Editing a minibinder against a DUF4174 domain-containing protein

Target, a DUF4174 domain-containing protein (possibly just one domain of it): MKKLTILILLMSWPLVSLAKGPNCYTWPMNMTMVWMKNEKIVDIQDLDESKTKIMQLASEKIKKDLYTQIYHFVFYDKNGNSYEVITKSQASYEECSMSDVNKYLISKNQVHQ

Starting binder: QELKQLAQDIFNEFLRRFILYMEKNKDSSEKEIKKEFKKMFKKLKKSIKNKELRKLLNDPKYERQYKRLIKAFYKN

This is the structural model for those sequences.
Amino acid sequence: MKKLTILILLMSWPLVSLAKGPNCYTWPMNMTMVWMKNEKIVDIQDLDESKTKIMQLASEKIKKDLYTQIYHFVFYDKNGNSYEVITKSQASYEECSMSDVNKYLISKNQVHQ
Amino acid sequence: QELKQLAQDIFNEFLRRFILYMEKNKDSSEKEIKKEFKKMFKKLKKSIKNKELRKLLNDPKYERQYKRLIKAFYKN
């Protein structure tokens, strides 16, 4: 009987913590990379995309199939410098680019030689 | 729903790789880059075996998205 109770508790956790909205991180990521190039923050070819850290901080439903999403990105260049950006955008399951992407450079850290 | 998400994921990954292409081809005009995008995207769609996924990638929203990205890339 304890095995069945443990299984029920485990199955209920995903239902309580279900993430809302589409997985749309790539659109704000792409727009941020272009933005950083345009602002002379870092050249796109200098980024090491394999090291990019991505986290969805929030996804709030505002109406049927429309979500406000907040992403946290940490980009790294090939010298180990890091660039921390927060984005805000709206997305739906039909289209990730429902709004412009607001970008906020939080930090720029240079690794000293 | 799953196929629609997959189409968006494929398109955005293609855009990401196309950003790198544009960076290596800075001397190309915006008009030339749009023409090249259309050619490369058409080749991508032809390589997709799933018929429904190919149809999803013909949605005009993807044209709006790549034009917005290319325009942003060429802004000073």

All structures and changes in binding below were computed predictions, and none was checked by measurement.

1. The first round tried R16A, and its computed effect on binding was about flat against the starting design. In helix 1 of the binder, Arg16 had lain against the target's Glu49 and formed a salt bridge with it. With alanine there, the binder was modelled in a different pose, with Ala16 against target Leu57 and Ile70, so the tie says little about what the salt bridge was worth. The starting sequence remained the working design.

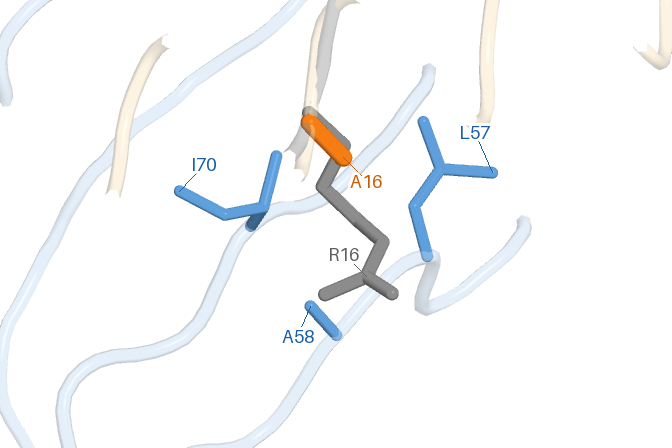
R16A with the old binder laid onto the new pose, showing the old side chain in gray, the new one in orange, and target Leu57, Ala58 and Ile70 in blue. Each close-up shows one of several predicted models, with close polar atoms joined by dashes; only those that persist from model to model count as bonds in the text.

2. Carrying L20Y, the binder was predicted to interact with the target more strongly than the working design did. Leu20, in helix 1, had rested on target Ile44 alone, whereas tyrosine reached Met33 as well, so the larger ring probably covered this hydrophobic patch better. Binder Leu69 also picked up target Met31, although binder Arg68 lost its bonds to the target's Ser99 backbone and Asp100. L20Y was kept.

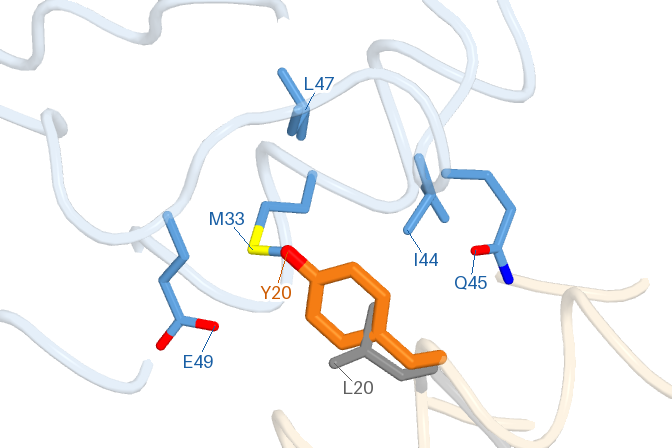
L20Y, shown with target Met33, Ile44, Gln45, Leu47 and Glu49.

3. By prediction, Y20Q made for a looser binder than the working design. Glutamine exchanged the ring's contacts with target Met33 and Ile44 for a hydrogen bond to Glu49. Binder Arg16 also came off target Met33, and binder Leu69 off Met31. A polar bond was apparently poor payment for the lost hydrophobic contact, and Tyr20 stayed.

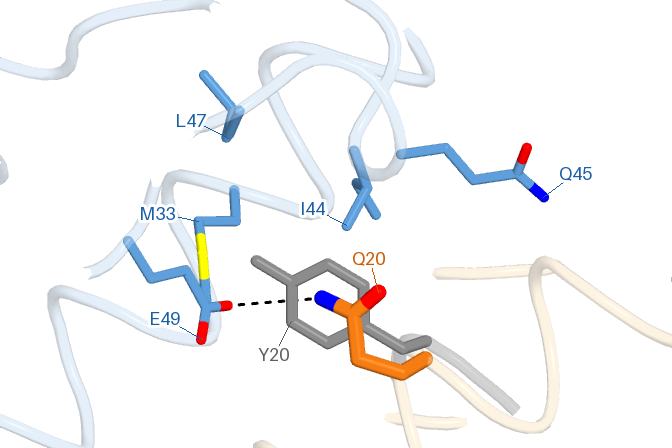
Y20Q, shown with target Met33, Ile44 and Glu49.

4. The Q8V variant's modelled grip on the target was looser than the working design's. Gln8, in helix 1, had hydrogen bonded to the target backbone at Tyr93 and Cys96. Valine is shorter and has no polar side-chain group, and it only grazed that loop, which likely explains the loss. The edit was dropped.

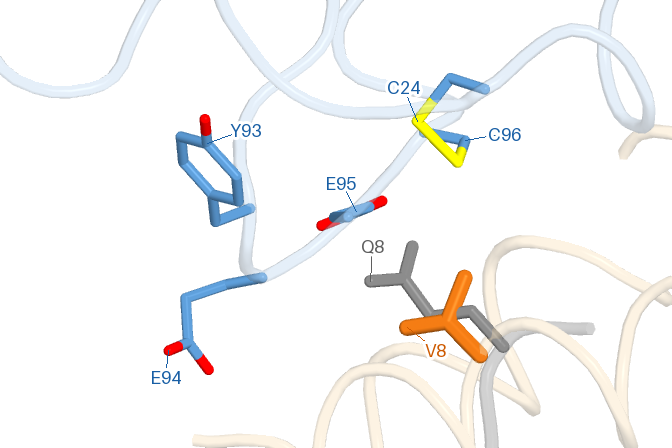
Q8V beside target Tyr93, Glu94, Glu95 and Cys96.

5. I19V was expected to leave binding about as it was. Ile19, in helix 1, had nestled against target Asn30, Val34 and Ile44, and valine, one carbon smaller, kept all but Val34. Binder Ala72 gained contact with target Met31, while binder Gln5, Asn12 and Arg16 gave up some of theirs. The site seemed to tolerate a smaller hydrophobic residue, but the working design kept Ile19.

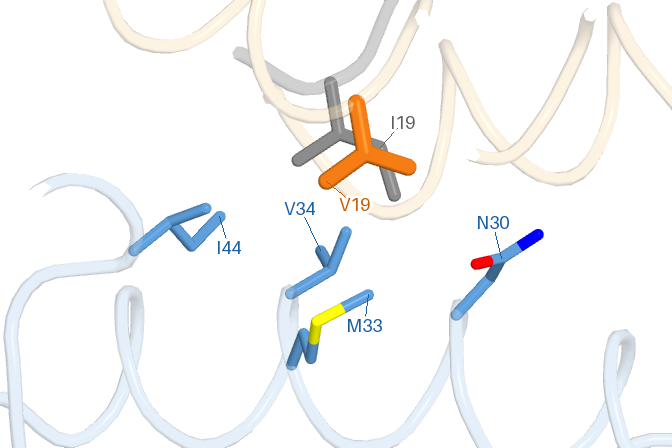
I19V among target Asn30, Met33, Val34 and Ile44.

6. Computed against the working design, I19E came out strongly negative for binding. The variant could not be placed on the target with confidence, so there were no reliable new contacts to read. Since isoleucine had sat against target Val34 and Ile44, a plausible cause is the cost of pushing a charged group into nonpolar surroundings. The edit was discarded.

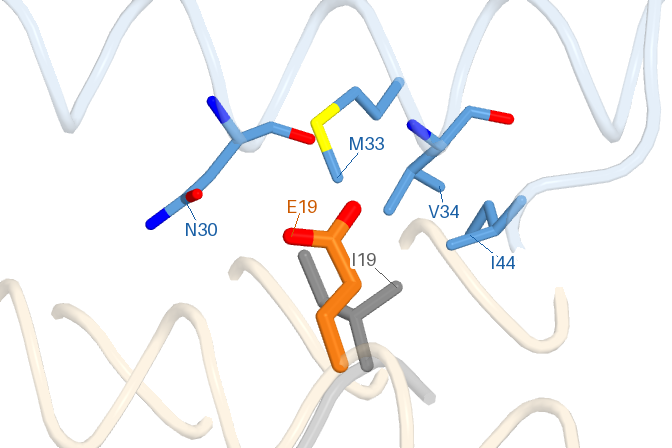
I19E, shown with target Asn30, Met33, Val34 and Ile44.

7. With Q65Y, the binder's predicted interaction with the target was weaker than that of the working design. Gln65, in helix 4, had leaned on target Ser97, and tyrosine kept that contact while extending to Glu95. The contacts did not explain the decline, a useful warning that touching more of the target need not help. Gln65 was retained.

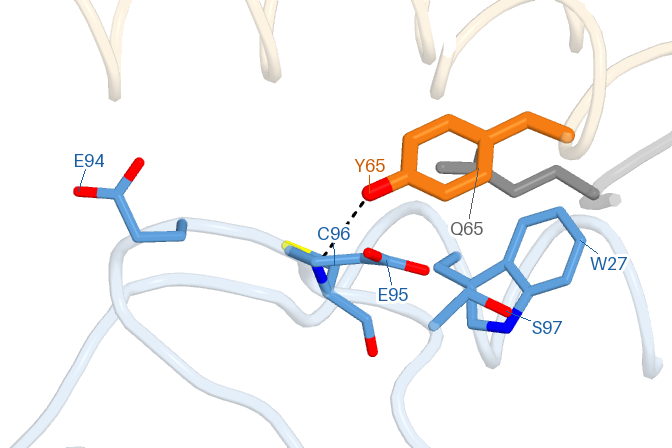
Q65Y near target Trp27, Glu95 and Ser97.

8. Q8E was predicted to give a looser binder than the working design. Glutamate is nearly the same size as glutamine, yet it lost the hydrogen bonds to the target's Tyr93 and Cys96 backbone and merely brushed Glu94 and Cys96. Like valine, it lacks a side-chain hydrogen bond donor, which suggests that the amide mattered. Its charge may also have been unwelcome near target Glu94 and Glu95. Gln8 stayed.

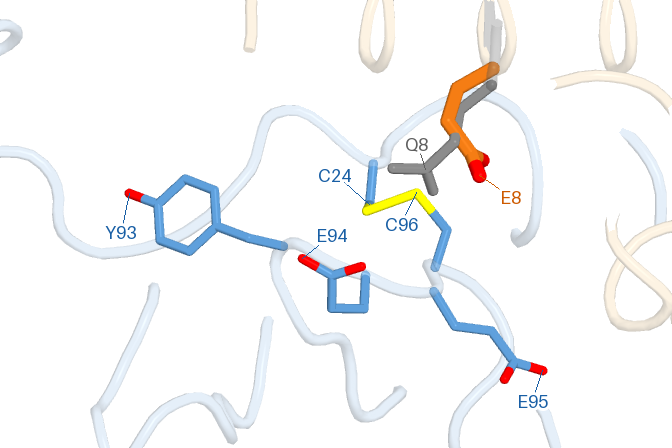
Q8E alongside target Tyr93, Glu94, Glu95 and Cys96.

9. The N12F variant's computed hold on the target was looser than before. Asn12, in helix 1, had touched and hydrogen bonded to target Thr26, with a backbone hydrogen bond to Asn30 besides. Phenylalanine lay against target Thr26, Trp27 and Cys96 but made neither bond. A bulky ring was probably a poor match for this partly polar spot, and it was not kept.

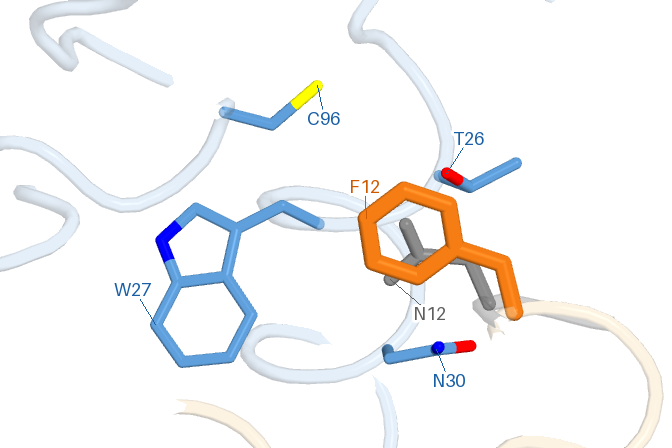
N12F with target Thr26, Trp27, Asn30 and Cys96.

10. D9H was expected to improve binding by a large margin over the working design. Asp9, in helix 1, had only skimmed target Asn23, and histidine was just as lightly engaged with Tyr25 and Thr26. Elsewhere, binder Gln1 and Gln5 settled onto target Tyr93 and binder Lys4 onto Glu94, while binder Asn12 lost its hydrogen bond to Thr26. Removing a negative charge may have helped the start of the helix approach the acidic loop, since His9's own contacts did not account for the gain. D9H joined L20Y in the working design.

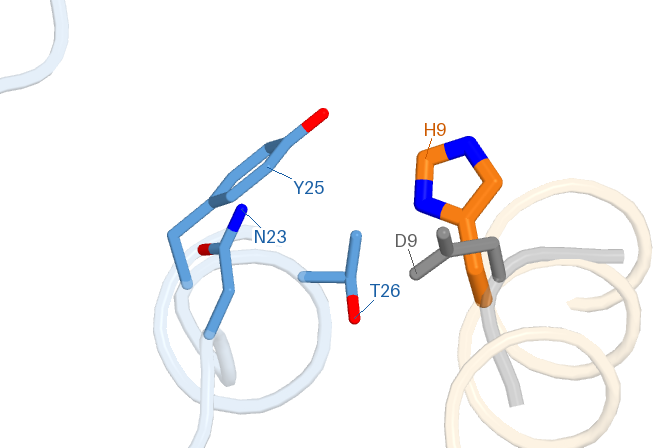
D9H near target Asn23, Tyr25 and Thr26.

11. Q65Y was computed again, now against the working design containing His9, and was negative for binding. Gln65 had both touched and hydrogen bonded to target Ser97. Tyrosine traded that bond for one to the Cys96 backbone and spread over Trp27, Glu95 and Ser97. Among other shifts, binder Arg16 lost its packing against target Asn30, and binder Leu69 left Met31. Losing in both backgrounds suggested that the ring suited this site less well than glutamine, which stayed.

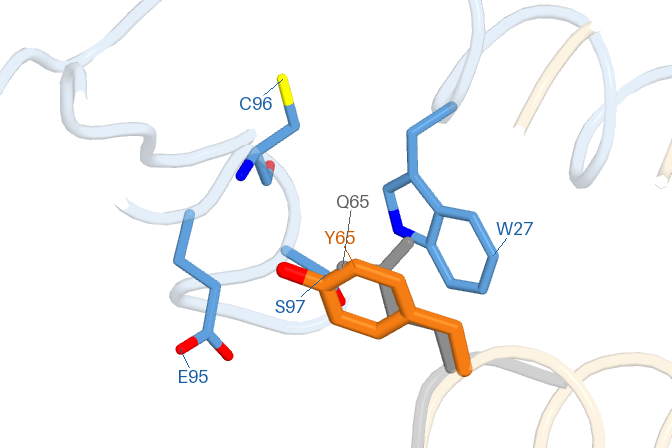
Q65Y, shown with target Trp27, Glu95, Cys96 and Ser97.

12. In the prediction, Y20A made the binder far looser than the working design. Alanine held no lasting contact with the target, leaving the Met33 and Ile44 patch without its ring, and binder Asn12 and Arg16 lost interactions with target Asn30. Together with the leucine and glutamine results, this pointed to a need for a large, mostly nonpolar side chain. Tyr20 was retained.

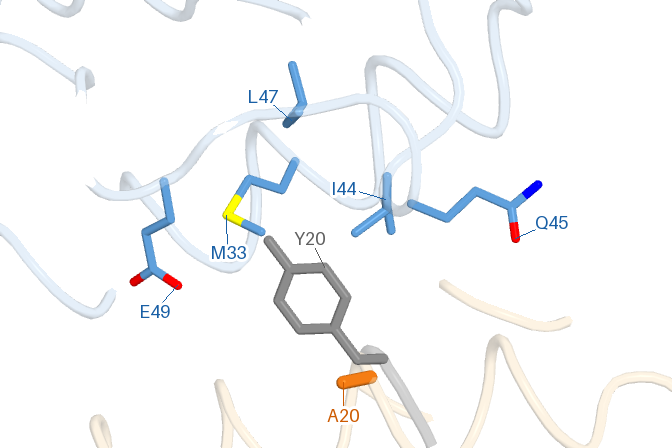
Y20A opposite target Met33, Ile44, Gln45 and Leu47.

13. The I19E variant, rebuilt on the current working design, had a far looser predicted grip. This time glutamate was modelled against the same target residues as isoleucine, namely Asn30, Val34 and Ile44, and binder Tyr20 and Glu23 even gained contacts nearby. The likely problem was chemical: a carboxylate loses water there with no positive partner to compensate. Ile19 stayed.

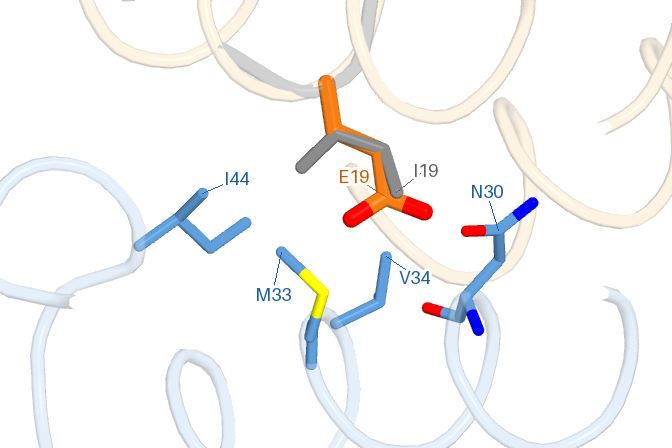
I19E with the old binder laid onto the new pose, beside target Asn30, Met33, Val34 and Ile44.

14. F73E was expected to weaken binding greatly. Phe73, in helix 4, had rested against target Val34, Lys37 and Ile44. Glutamate kept the backbone hydrogen bond to Lys37 and formed a salt bridge with that lysine, as did binder Glu23, but the ring's packing was gone. The new charge pairs apparently could not replace it, and the edit was dropped.

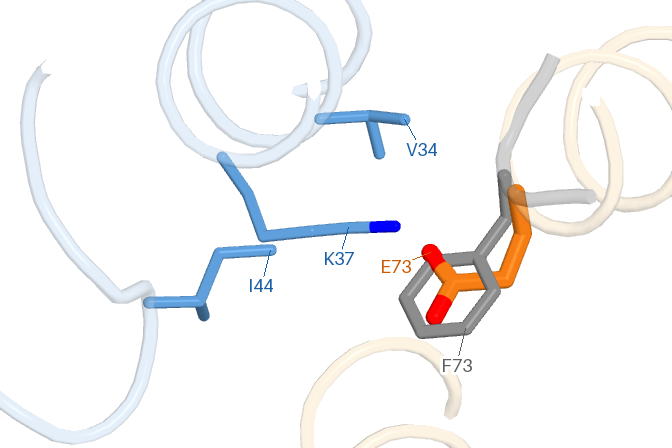
F73E next to target Val34, Lys37 and Ile44.

15. Computed against the working design, E13D was roughly flat for binding. Glu13, in helix 1, had sat close to the like-charged target Glu49, and aspartate did too, so any repulsion presumably remained. Binder Gln5, Gln8 and His9 gained hydrogen bonds to the target backbone without a clear benefit. The working design kept Glu13.

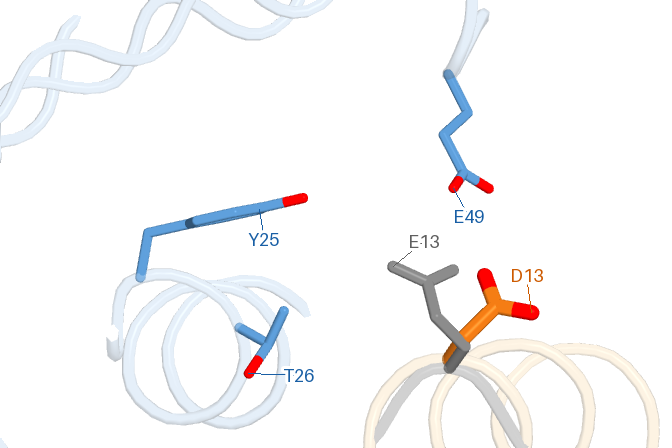
E13D, shown with target Tyr25, Thr26 and Glu49.

16. Carrying N12T, the binder formed a weaker predicted interaction than the working design. Asn12 had by now been lying against target Thr26 and Trp27, with its side chain hydrogen bonded to Asn30. Threonine kept the backbone bond to Asn30, but its side chain bonded to Thr26 instead, and the Trp27 contact disappeared. Binder Leu69 also lost target Met31 and Val34. With phenylalanine having fallen short too, asparagine's particular shape and amide seemed to matter, and it stayed.

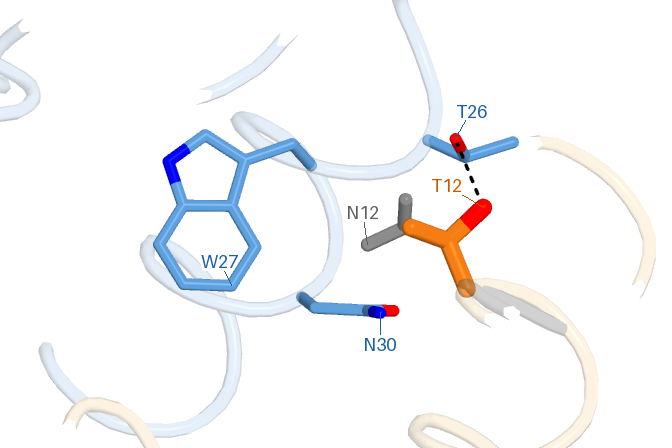
N12T beside target Thr26, Trp27 and Asn30.

17. F73Y was predicted to make a tighter binder than the working design. Tyrosine preserved the ring contacts with target Val34 and Lys37 and the backbone hydrogen bond to Lys37, though it no longer reached Ile44. Elsewhere, binder Gln8 gained a hydrogen bond to the target's Cys96 backbone, and binder Glu23 was no longer close to the like-charged target Asp43. The added hydroxyl showed no bond to the target, so these indirect changes may have supplied the gain. F73Y was kept.

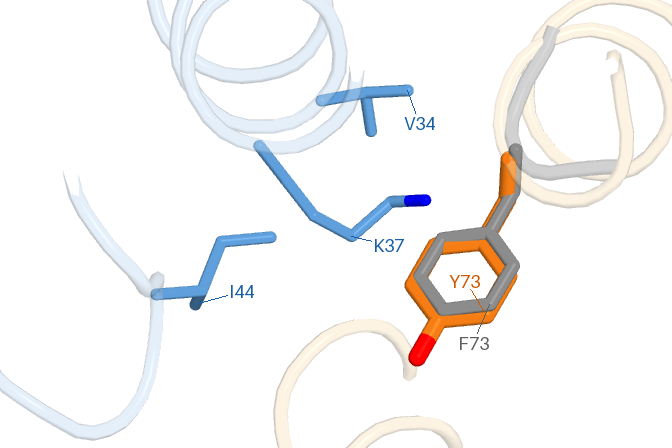
F73Y with target Val34, Lys37 and Ile44.

The best design overall carried D9H, L20Y and F73Y. It was predicted to bind far better than the starting design, and its interface was modelled with confidence.

Final binder: QELKQLAQHIFNEFLRRFIYYMEKNKDSSEKEIKKEFKKMFKKLKKSIKNKELRKLLNDPKYERQYKRLIKAYYKN

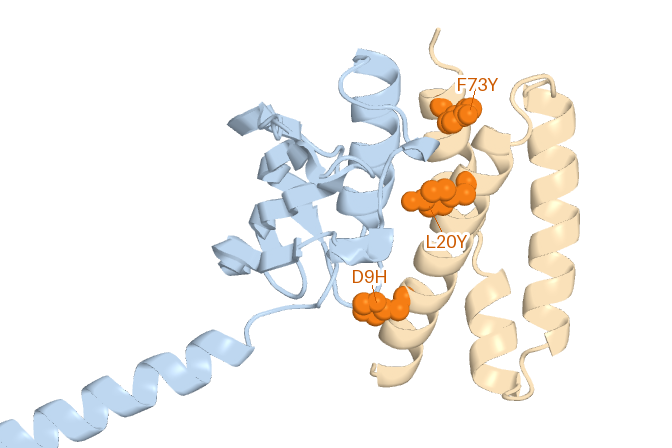
The whole final complex, with the target in pale blue, the binder in pale orange and the side chains that differ from the start as orange spheres.

Taken together, the predictions favored a binder that covered the target's Met33, Val34 and Ile44 with nonpolar surface from helices 1 and 4. That meant tyrosine at binder position 20, isoleucine or valine at 19, and an aromatic ring at 73, where tyrosine did better than phenylalanine. The largest predicted losses came from cutting position 20 back to alanine or putting glutamate at 19 or 73, even when a salt bridge resulted.

Around the target's Thr26, Trp27 and Asn30 and its loop from Tyr93 to Ser97, the predictions preferred amides: binder Gln8 to bond with the loop backbone, Asn12 against the helix and Gln65 at Ser97. The replacements to avoid were valine or glutamate at 8, phenylalanine or threonine at 12, and tyrosine at 65. At position 9, on the rim of the interface, histidine was strongly favored over aspartate despite making little direct contact.

Positive binder residues met the target's acidic ones in the final model, with Lys4 at target Glu94, Arg16 and Arg17 at Glu49, Arg64 at Glu95 and Arg68 at Asp100, though no round established their individual worth. The best-supported reading of the predictions is to keep the amides at 8, 12 and 65, use histidine at 9, and keep 19, 20 and 73 hydrophobic or aromatic and free of negative charge.